The target is a DUF2442 domain-containing protein from Geobacteraceae, or possibly one domain of it.

Target sequence: MYWDVISATVTNHLEFSVTFADGLSGRVKLLPTHLHGVFAPLGDPDMFNRLQVSDGFVSWPGNIDLAPDAMYEAIRRDGEWLLD

Starting antibody Fv: VH: QVQLQESGPELVKPGASVKISCKASGYTSTSYFMSWVKQSNGKSLEWIGIIYFDGDYINYNQKFKGKATLTVDQASSTAYMQLNSLTSEDSAVYYCVRVDIEIFYFDYWGQGTTLTVSS VL: DIVLTQSPSSIYASLGERVTLTCKASQDIGNQVNWFQQKPGKSPKTLIYRASNLADGVPSRFSGGGSGQDYSLTISSLEFEDIGIYYCLQTLTTPKTFGGGTRLEIK

The predicted pose of the binder on its target:
């Protein structure tokens, strides 16, 4: 799909850049209000820095992942995705 | 106001286990981890591990795996650390420390629990 | 494990003097550095987070700096209440590790 993530790189704590299959790119930032439940482990830099791309989406250990189509739409619209 | 109240001093024999508590109050637990730190000889500091308040995320210093077990009781806002197979080298002051989840800094320290292991 | 080397091990300084403590990491730690003060007989108190940010309630005479592997804590004008041991902590990688401390005494 054109919204498949092909690369992602941590740029700061709770922040990464991403590139999609069609060449769209942008920034994703996890806001503090998102860091609860299954996402709370990402508050630890050791966990957040384990960001990886597999099968067209970003993920972290423990089956923590983000939907690439929602990410694509936010970046297409706003140039970035701020998860709150 | 923030409080981290640790359980009182412990005097135990080698080979025993001890469970140290840290009761938290005055803040919203969903925004923080709880960490544990060992201070030996009044100076040397070692990080033991960190736990999220729901108990589902735990990260240990490998040195303390098998020695320390971290748990939480959400209902009472109390974190626990159990230390097993105690030796004289486990004699130390143990701190619980609140860790801000967003910034990840150790922002508030408990009063410390002195553990003495002697025959 | 990341080793933090603090220097000097002891400082003996006069009231009002500017004091600088250093913390050198064995690898780049990306400004993930805390500084703590421990007064005699007391639990630690956090002074600085992320290398240069002052924690709430900490006097403005304290400041932090540095990057990469080299970090510092500065007291612009030493006061009696500043006696104690100062530690750095890296929080970037597991295990989180502490420096050996710098003891600050007043002449």
């Amino acid at each position: 799909m054109y919204w498949d993530v092909i690369s992602a790189t941590v740029t700061n704590h709770l922040e990464f850049s991403v590139t999609f299959a069609d060449g769209l790119s942008g920034r994703v930032k996890l806001l503090p209000t998102h860091l609860h439940g299954v996402f709370a482990p990402l508050g630890d830099p050791d966990m957040f820095n384990r960001l990886q791309v597999s099968d067209g989406f970003v993920s972290w250990p423990g089956n923590i992942d983000l939907a690439p189509d929602a990410m694509y739409e936010a970046i297409r619209r706003d140039g970035e995705w701020l998860l709150d | 106001q923030v409080q981290l109240q640790e359980s009182g001093p412990e005097l135990v024999k080698p080979g025993a286990s001890v469970k140290i508590s840290c009761k938290a109050s005055g803040y919203t637990s969903t925004s923080y981890f709880m960490s544990w730190v060992k201070q030996s000889n009044g100076k040397s500091l070692e990080w033991i591990g960190i736990i999220y308040f729901d108990g589902d995320y735990i990260n240990y210093n490998q040195k303390f795996k098998g020695k320390a077990t971290l748990t939480v009781d959400q209902a009472s806002s109390t974190a626990y650390m159990q230390l097993n197979s105690l030796t004289s080298e486990d004699s130390a002051v143990y701190y619980c420390v609140r860790v801000d989840i967003e910034i990840f800094y150790f922002d508030y320290w408990g009063q410390g629990t002195t553990l003495t292991v002697s025959s | 494990d990341i080793v933090l080397t603090q220097s000097p091990s002891s400082i003996y300084a006069s009231l009002g003097e500017r004091v600088t403590l250093t913390c050198k990491a064995s690898q780049d730690i990306g400004n993930q550095v805390n500084w703590f003060q421990q007064k005699p007989g007391k639990s630690p108190k956090t002074l600085i987070y992320r290398a240069s940010n002052l924690a709430d309630g900490v006097p403005s005479r304290f400041s932090g700096g540095g990057s990469g592997q080299d970090y510092s804590l500065t007291i612009s004008s030493l006061e009696f209440e500043d006696i104690g041991i100062y530690y750095c902590l890296q929080t970037l990688t597991t295990p989180k590790t502490f420096g050996g401390g710098t003891r600050l005494e007043i002449k």

The site includes loop residues His13, Leu35, His36, Gly37 and Asp44, along with helical residues such as Pro32, Ala40, Pro41, Gly43, Pro45 and Asp46. Antibody residues are marked heavy-chain or light-chain and numbered sequentially along each chain; unmarked residues are the target's. All structures and binding outcomes here come from computer prediction, not measurement.

## Heavy-chain 33 and 50, light-chain 94

How does a variant with heavy-chain F33T and I50A and light-chain T94D fare against the starting design? Far worse, the prediction says, and it has no reliable placement on the target. Originally, heavy-chain Phe33 rests on Gly43, heavy-chain Ile50 grazes Asp44, and light-chain Thr94 hydrogen-bonds to Asp46. Lost bulk or a new negative charge near the aspartates could be responsible.

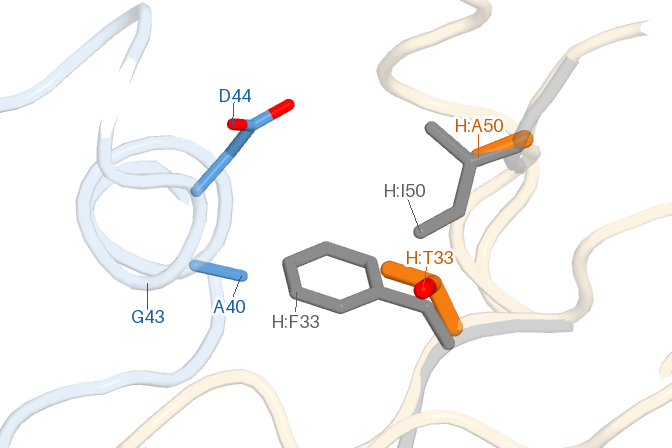
Heavy-chain F33T and I50A near Ala40, Gly43 and Asp44, overlaid on the earlier pose, with old side chains gray, new ones orange and target residues blue. Only one of the repeated predictions is pictured each time, with dashes for its possible hydrogen bonds; a bond that most other predictions lack is treated as absent in the text.

## Heavy-chain 57 and 102

With heavy-chain Y57I and E102M, is predicted binding tightened or loosened? Loosened. Heavy-chain Tyr57 lies against Pro41, Asp44 and Met47 and hydrogen-bonds to Asp44, whereas isoleucine keeps only Pro41. Heavy-chain Met102 touches Pro32 as the glutamate does. Although heavy-chain Tyr52 picks up a bond to Asp44, the missing ring and hydroxyl seem the likelier cause.

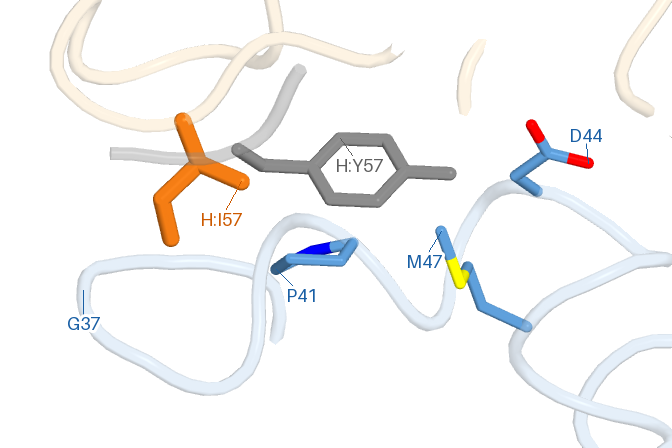
Heavy-chain Y57I near Pro41, Asp44 and Met47.

## Heavy-chain 52

Would heavy-chain Y52R give a firmer predicted hold? No, about as firm as before. The tyrosine sits against Ala40, while arginine reaches Leu35 and hydrogen-bonds to its backbone. Heavy-chain Ile101 also leaves Ala40, so the gains and losses may cancel. The starting design stays.

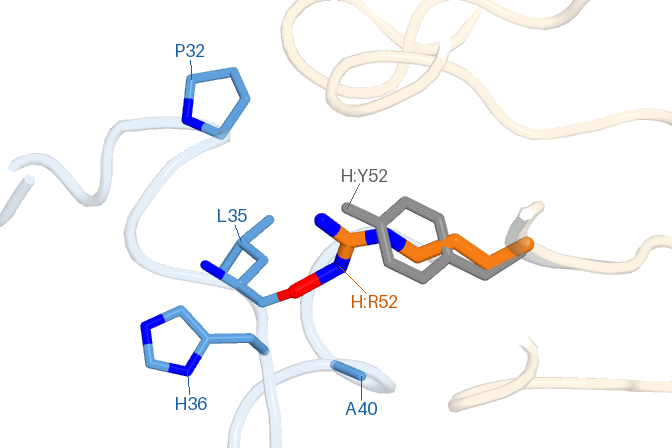
Heavy-chain Y52R near Leu35, His36 and Ala40, with the old binder overlaid on the new pose.

## Light-chain 32

Is the light-chain Q32T variant expected to bind more tightly than the best design so far? No, about as tightly. Glutamine only brushes His13 and Pro45, and the shorter threonine makes no lasting contact, so there is apparently little to lose.

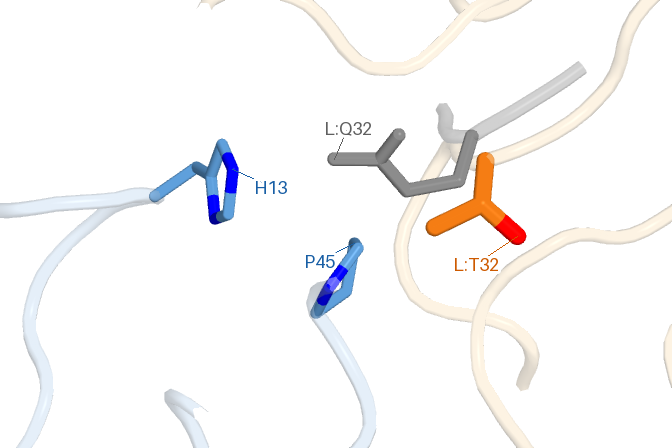
Light-chain Q32T near His13 and Pro45.

## Heavy-chain 104

How does the heavy-chain F104S variant compare? It is predicted to fare worse. Phenylalanine covers Asp44 and Pro45, while serine keeps only Pro45. Heavy-chain Phe33 gains contact with Asp44, and heavy-chain Ile101 trades Ala40 for Gly43, but these adjustments seem unable to replace the ring's broad surface.

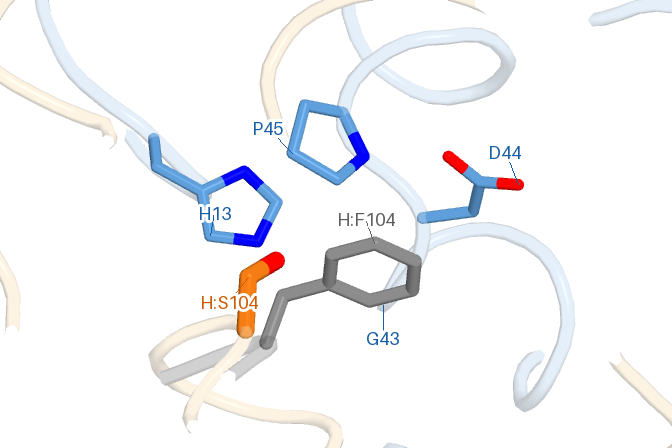
Heavy-chain F104S near His13, Gly43, Asp44 and Pro45.

## Heavy-chain 52, light-chain 92 and 96

Do heavy-chain Y52R and light-chain L92A and K96M tighten or loosen modelled binding? They loosen it greatly, leaving the docking uncertain. Light-chain Leu92 only skims Pro45, Asp46 and Asn49, but light-chain Lys96 forms a salt bridge with Asp44 that neutral methionine cannot make. Since heavy-chain Y52R alone changes little, that lost charge is the leading suspect.

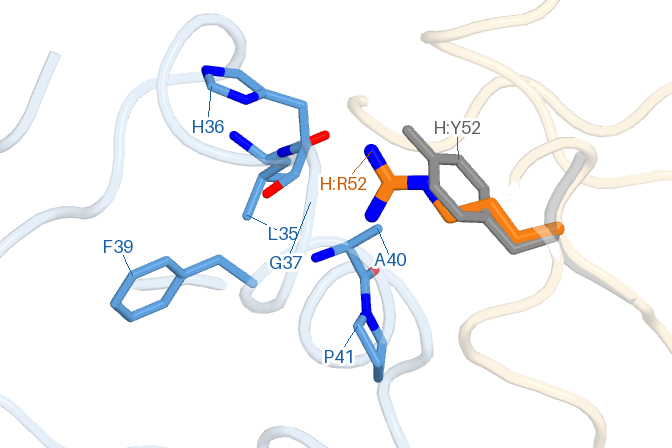
Heavy-chain Y52R near Leu35, His36 and Ala40, overlaid on the earlier pose.

## Heavy-chain 50, light-chain 32

Would the modelled antibody hold on more firmly with heavy-chain I50R and light-chain Q32I? No, far less firmly, with no dependable binding position. Both original residues touch the target only lightly. Arginine might seem a good partner for Asp44, but it could crowd the neighboring binder side chains. Its effect cannot be separated from the isoleucine's.

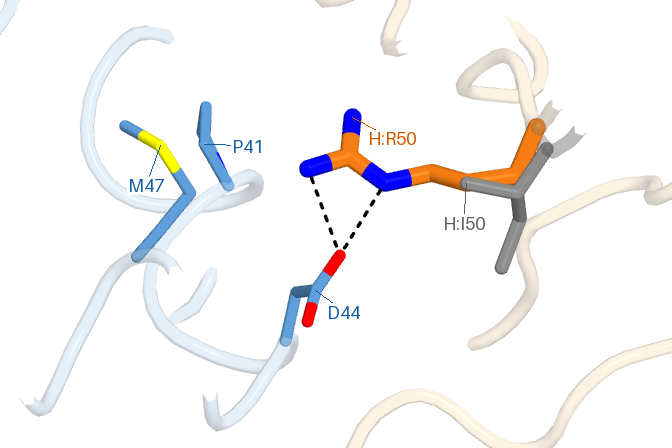
Heavy-chain I50R near Pro41, Asp44 and Met47.

## Heavy-chain 33, 50 and 104

Does the variant with heavy-chain F33L, I50K and F104G bind more tightly in the prediction? No, far less tightly, and its placement is unresolved. It removes the rings lying over Gly43, Asp44 and Pro45 and puts a charge at a hydrophobic position. Serine at heavy-chain 104 already costs something, so glycine plausibly contributes.

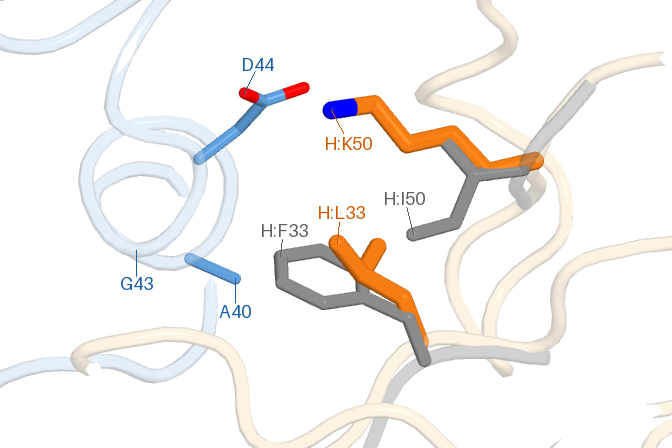
Heavy-chain F33L and I50K near Ala40, Gly43 and Asp44, overlaid on the earlier pose.

## Heavy-chain 57 and 102 again

How does the variant with heavy-chain Y57V and E102I fare? Far worse, by prediction, with no trustworthy arrangement on the target. Valine lacks both the tyrosine's reach across Pro41 and Met47 and its hydroxyl for Asp44. Replacing the glutamate beside Pro32 may also matter, since these positions only ever change together.

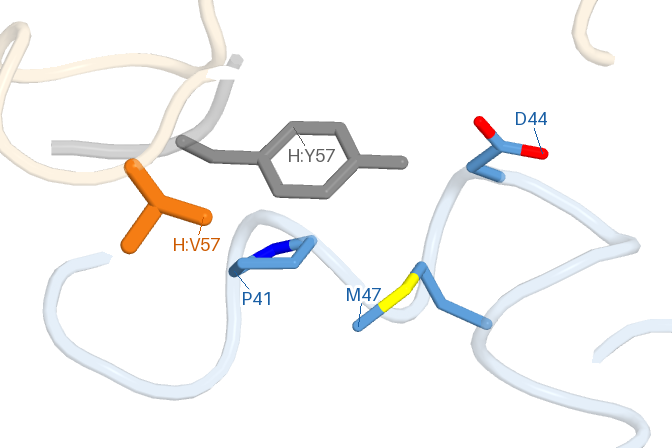
Heavy-chain Y57V near Pro41, Asp44 and Met47.

## Light-chain 94

With light-chain T94N, is computed binding tightened or loosened? Tightened, by the look of it. Threonine hydrogen-bonds to Asp46; asparagine does too, while also nestling against it and adding a bond through its own backbone. A neutral amide can donate hydrogen bonds to a carboxylate without charge repulsion. This apparently outweighs heavy-chain Asn59 losing its bond to Asp44 and heavy-chain Tyr57 losing some packing there. This variant becomes the best design so far.

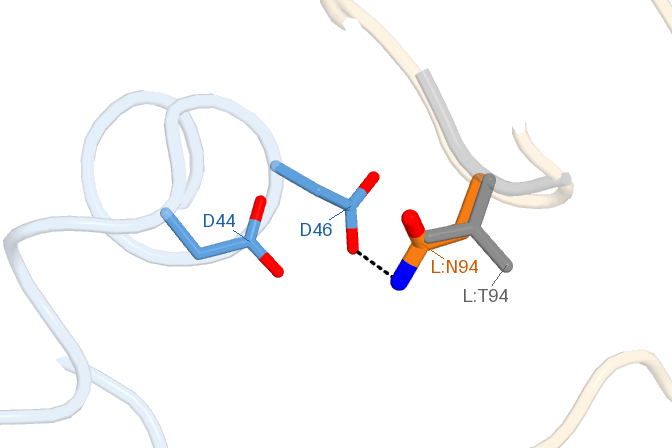
Light-chain T94N near Asp44 and Asp46.

## Heavy-chain 33 and 104, light-chain 93

Would heavy-chain F33L and F104S with light-chain T93L strengthen the predicted hold? No, they weaken it greatly, and the variant finds no convincing position. Light-chain Thr93 merely grazes Asp46, whereas the phenylalanines cover Gly43 through Pro45. Heavy-chain F104S is unfavorable alone, and losing the other ring may compound the damage.

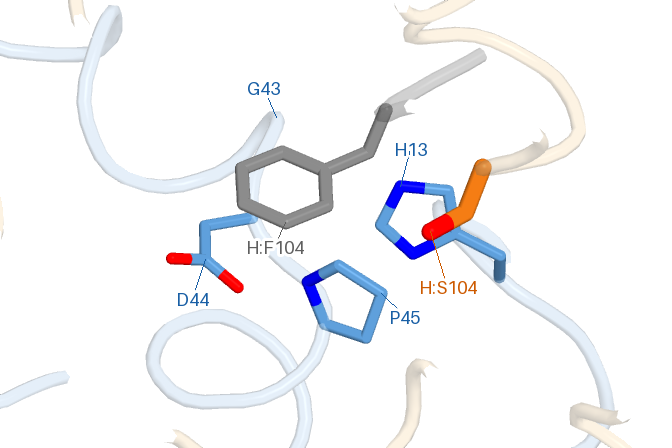
Heavy-chain F104S near His13, Gly43, Asp44 and Pro45.

## Light-chain 92

Is the light-chain L92N variant predicted to bind more tightly than the best design so far? No, about as tightly, and it is not kept. Leucine and asparagine both make a backbone-to-backbone hydrogen bond with Asp46. Asparagine adds a bond to Asn49, and light-chain Gln32 settles against Pro45, but the contacts do not explain why this brings no clear gain.

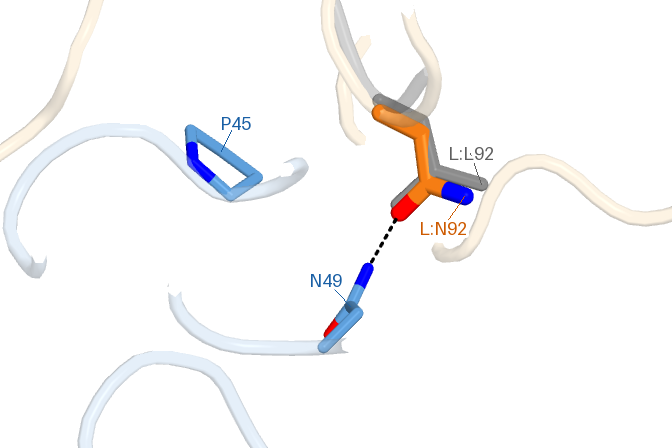
Light-chain L92N near Pro45 and Asn49.

## Heavy-chain 33, light-chain 96

How does the variant with heavy-chain F33N and light-chain K96N compare? It is expected to fare worse. Neither asparagine holds a steady contact, so the packing against Gly43 and the salt bridge to Asp44 both disappear. Light-chain Asn94 also loses a bond to Asp46. Heavy-chain Tyr52 and Asn59 gain hydrogen bonds to Asp44, seemingly too little compensation.

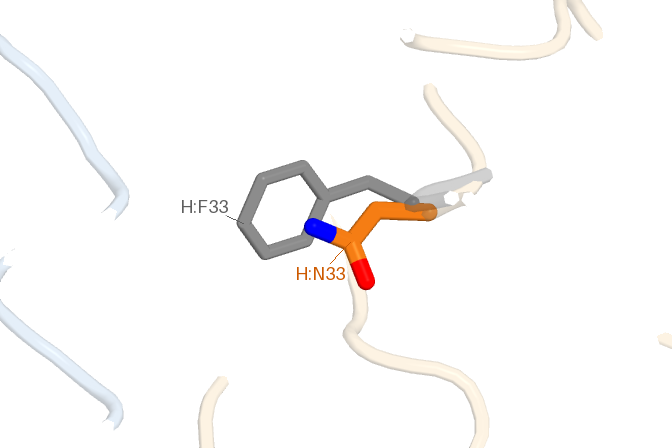
Heavy-chain F33N, with the old binder overlaid on the new pose and no target residue close enough to draw.

## Heavy-chain 56, light-chain 32

Do heavy-chain D56E and light-chain Q32Y tighten or loosen predicted binding? They tighten it. Neither acid at heavy-chain 56 touches the target consistently here. At light-chain 32, tyrosine turns glutamine's faint contact into packing against His13 and Pro45, with a hydrogen bond to His13. Its ring suits these cyclic side chains and probably supplies the gain, though it is not tested alone. Both replacements carry forward.

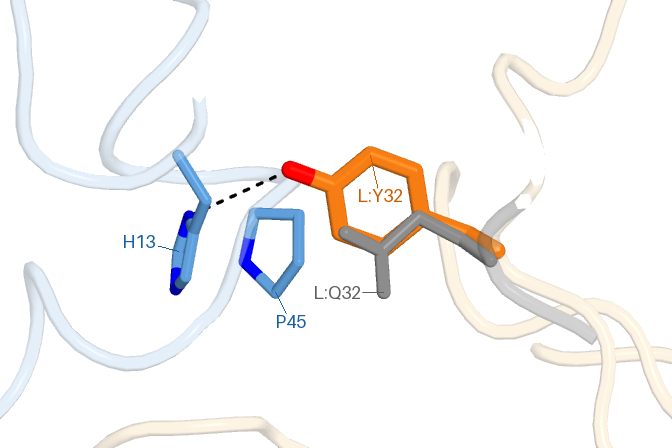
Light-chain Q32Y near His13 and Pro45.

## Light-chain 93

Would light-chain T93S make the modelled hold firmer? No, about as firm as before. Threonine and serine both just brush Asp46, so the methyl group appears to matter little. Threonine stays.

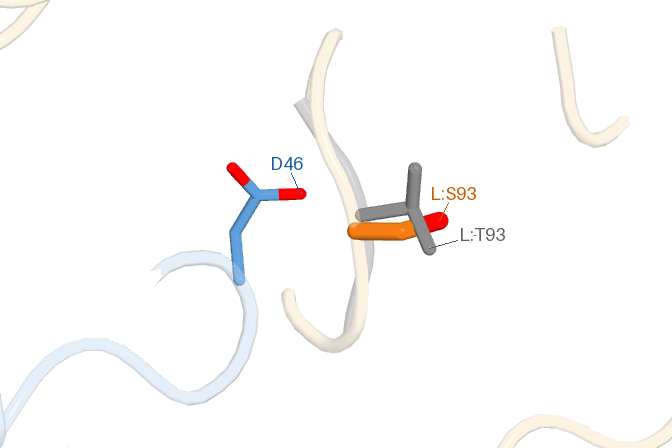
Light-chain T93S near Asp46.

## Heavy-chain 52, light-chain 91 and 92

Is the variant with heavy-chain Y52S and light-chain T91V and L92N expected to bind more tightly? Yes, more tightly. Serine gives up most of the tyrosine's contact with Ala40, light-chain Val91 grazes Pro45 as threonine does, and light-chain Asn92 keeps the backbone bond to Asp46.

The gains lie elsewhere: heavy-chain Phe53 and Asp54 now meet His36, and the latter hydrogen-bonds to the backbone of Gly37. Meanwhile, heavy-chain Ile101 leaves Ala40, and backbone bonds from heavy-chain Glu102 to His13 and light-chain Asn94 to Asp46 are lost. The small serine may let its loop approach the target, but no variant isolates it. All three replacements join the best design so far.

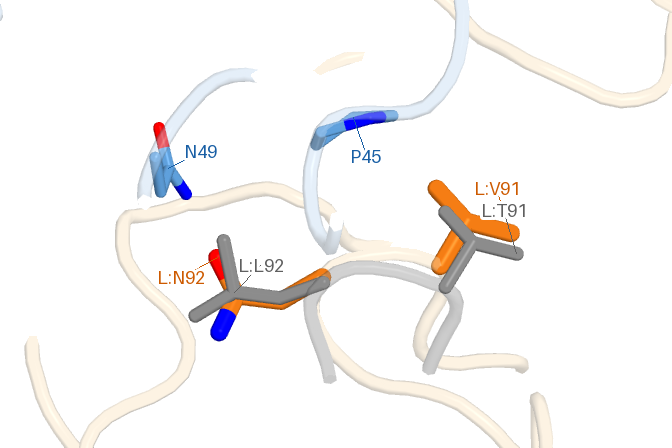
Light-chain L92N and T91V near Pro45 and Asn49.

## Light-chain 93 again

How does light-chain T93S fare in this new setting? About equally, according to the prediction. Serine skims Asp46 just as threonine does. Light-chain Asn94 regains its backbone bond to Asp46 without clear benefit, and threonine stays.

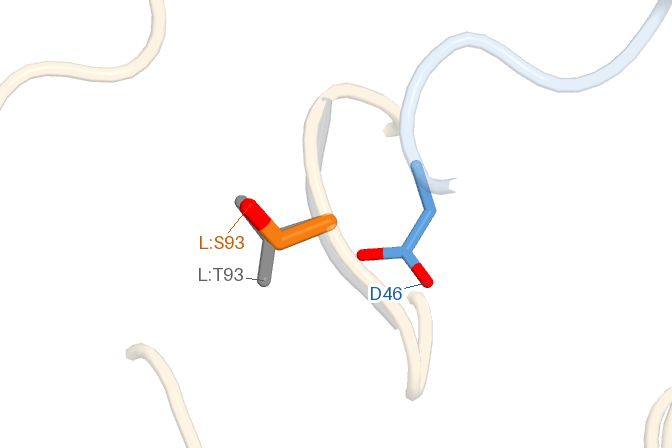
Light-chain T93S beside Asp46.

## What the target favors

The best design overall carries heavy-chain Y52S and D56E and light-chain Q32Y, T91V, L92N and T94N. It is predicted to bind far better than the starting design, with a confidently modelled interface.

Final sequence: VH: QVQLQESGPELVKPGASVKISCKASGYTSTSYFMSWVKQSNGKSLEWIGIISFDGEYINYNQKFKGKATLTVDQASSTAYMQLNSLTSEDSAVYYCVRVDIEIFYFDYWGQGTTLTVSS VL: DIVLTQSPSSIYASLGERVTLTCKASQDIGNYVNWFQQKPGKSPKTLIYRASNLADGVPSRFSGGGSGQDYSLTISSLEFEDIGIYYCLQVNTNPKTFGGGTRLEIK

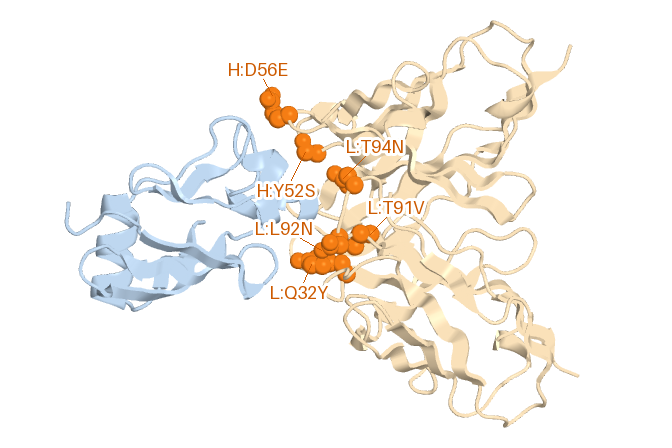
The whole final complex, with the target pale blue, the binder pale orange and side chains that differ from the start as orange spheres.

The predictions favor aromatic cover across the site: heavy-chain Phe33 on Gly43, heavy-chain Tyr57 across Ala40, Pro41, Asp44 and Met47, and heavy-chain Phe104 and light-chain Tyr32 around His13 and Pro45. Of these, only heavy-chain Phe104 is shown to matter by a lone replacement.

They also favor positive or hydrogen-bond-donating partners for the aspartates. Light-chain Lys96 and heavy-chain Tyr57 serve Asp44, light-chain Asn94 bonds to both Asp44 and Asp46, and the backbone of light-chain 92 secures Asp46. Hydrophobic heavy-chain Ile101 covers Pro32 and Leu35. A small residue at heavy-chain 52 may help its neighbors reach His36 and Gly37, while light-chain 93 accepts serine or threonine.

The predictions discourage shrinking the rings at heavy-chain 33, 57 and 104, neutralizing light-chain Lys96, placing an acid at light-chain 94, or swapping heavy-chain Ile50 for a tiny or charged residue, though most of these warnings rest on combined replacements.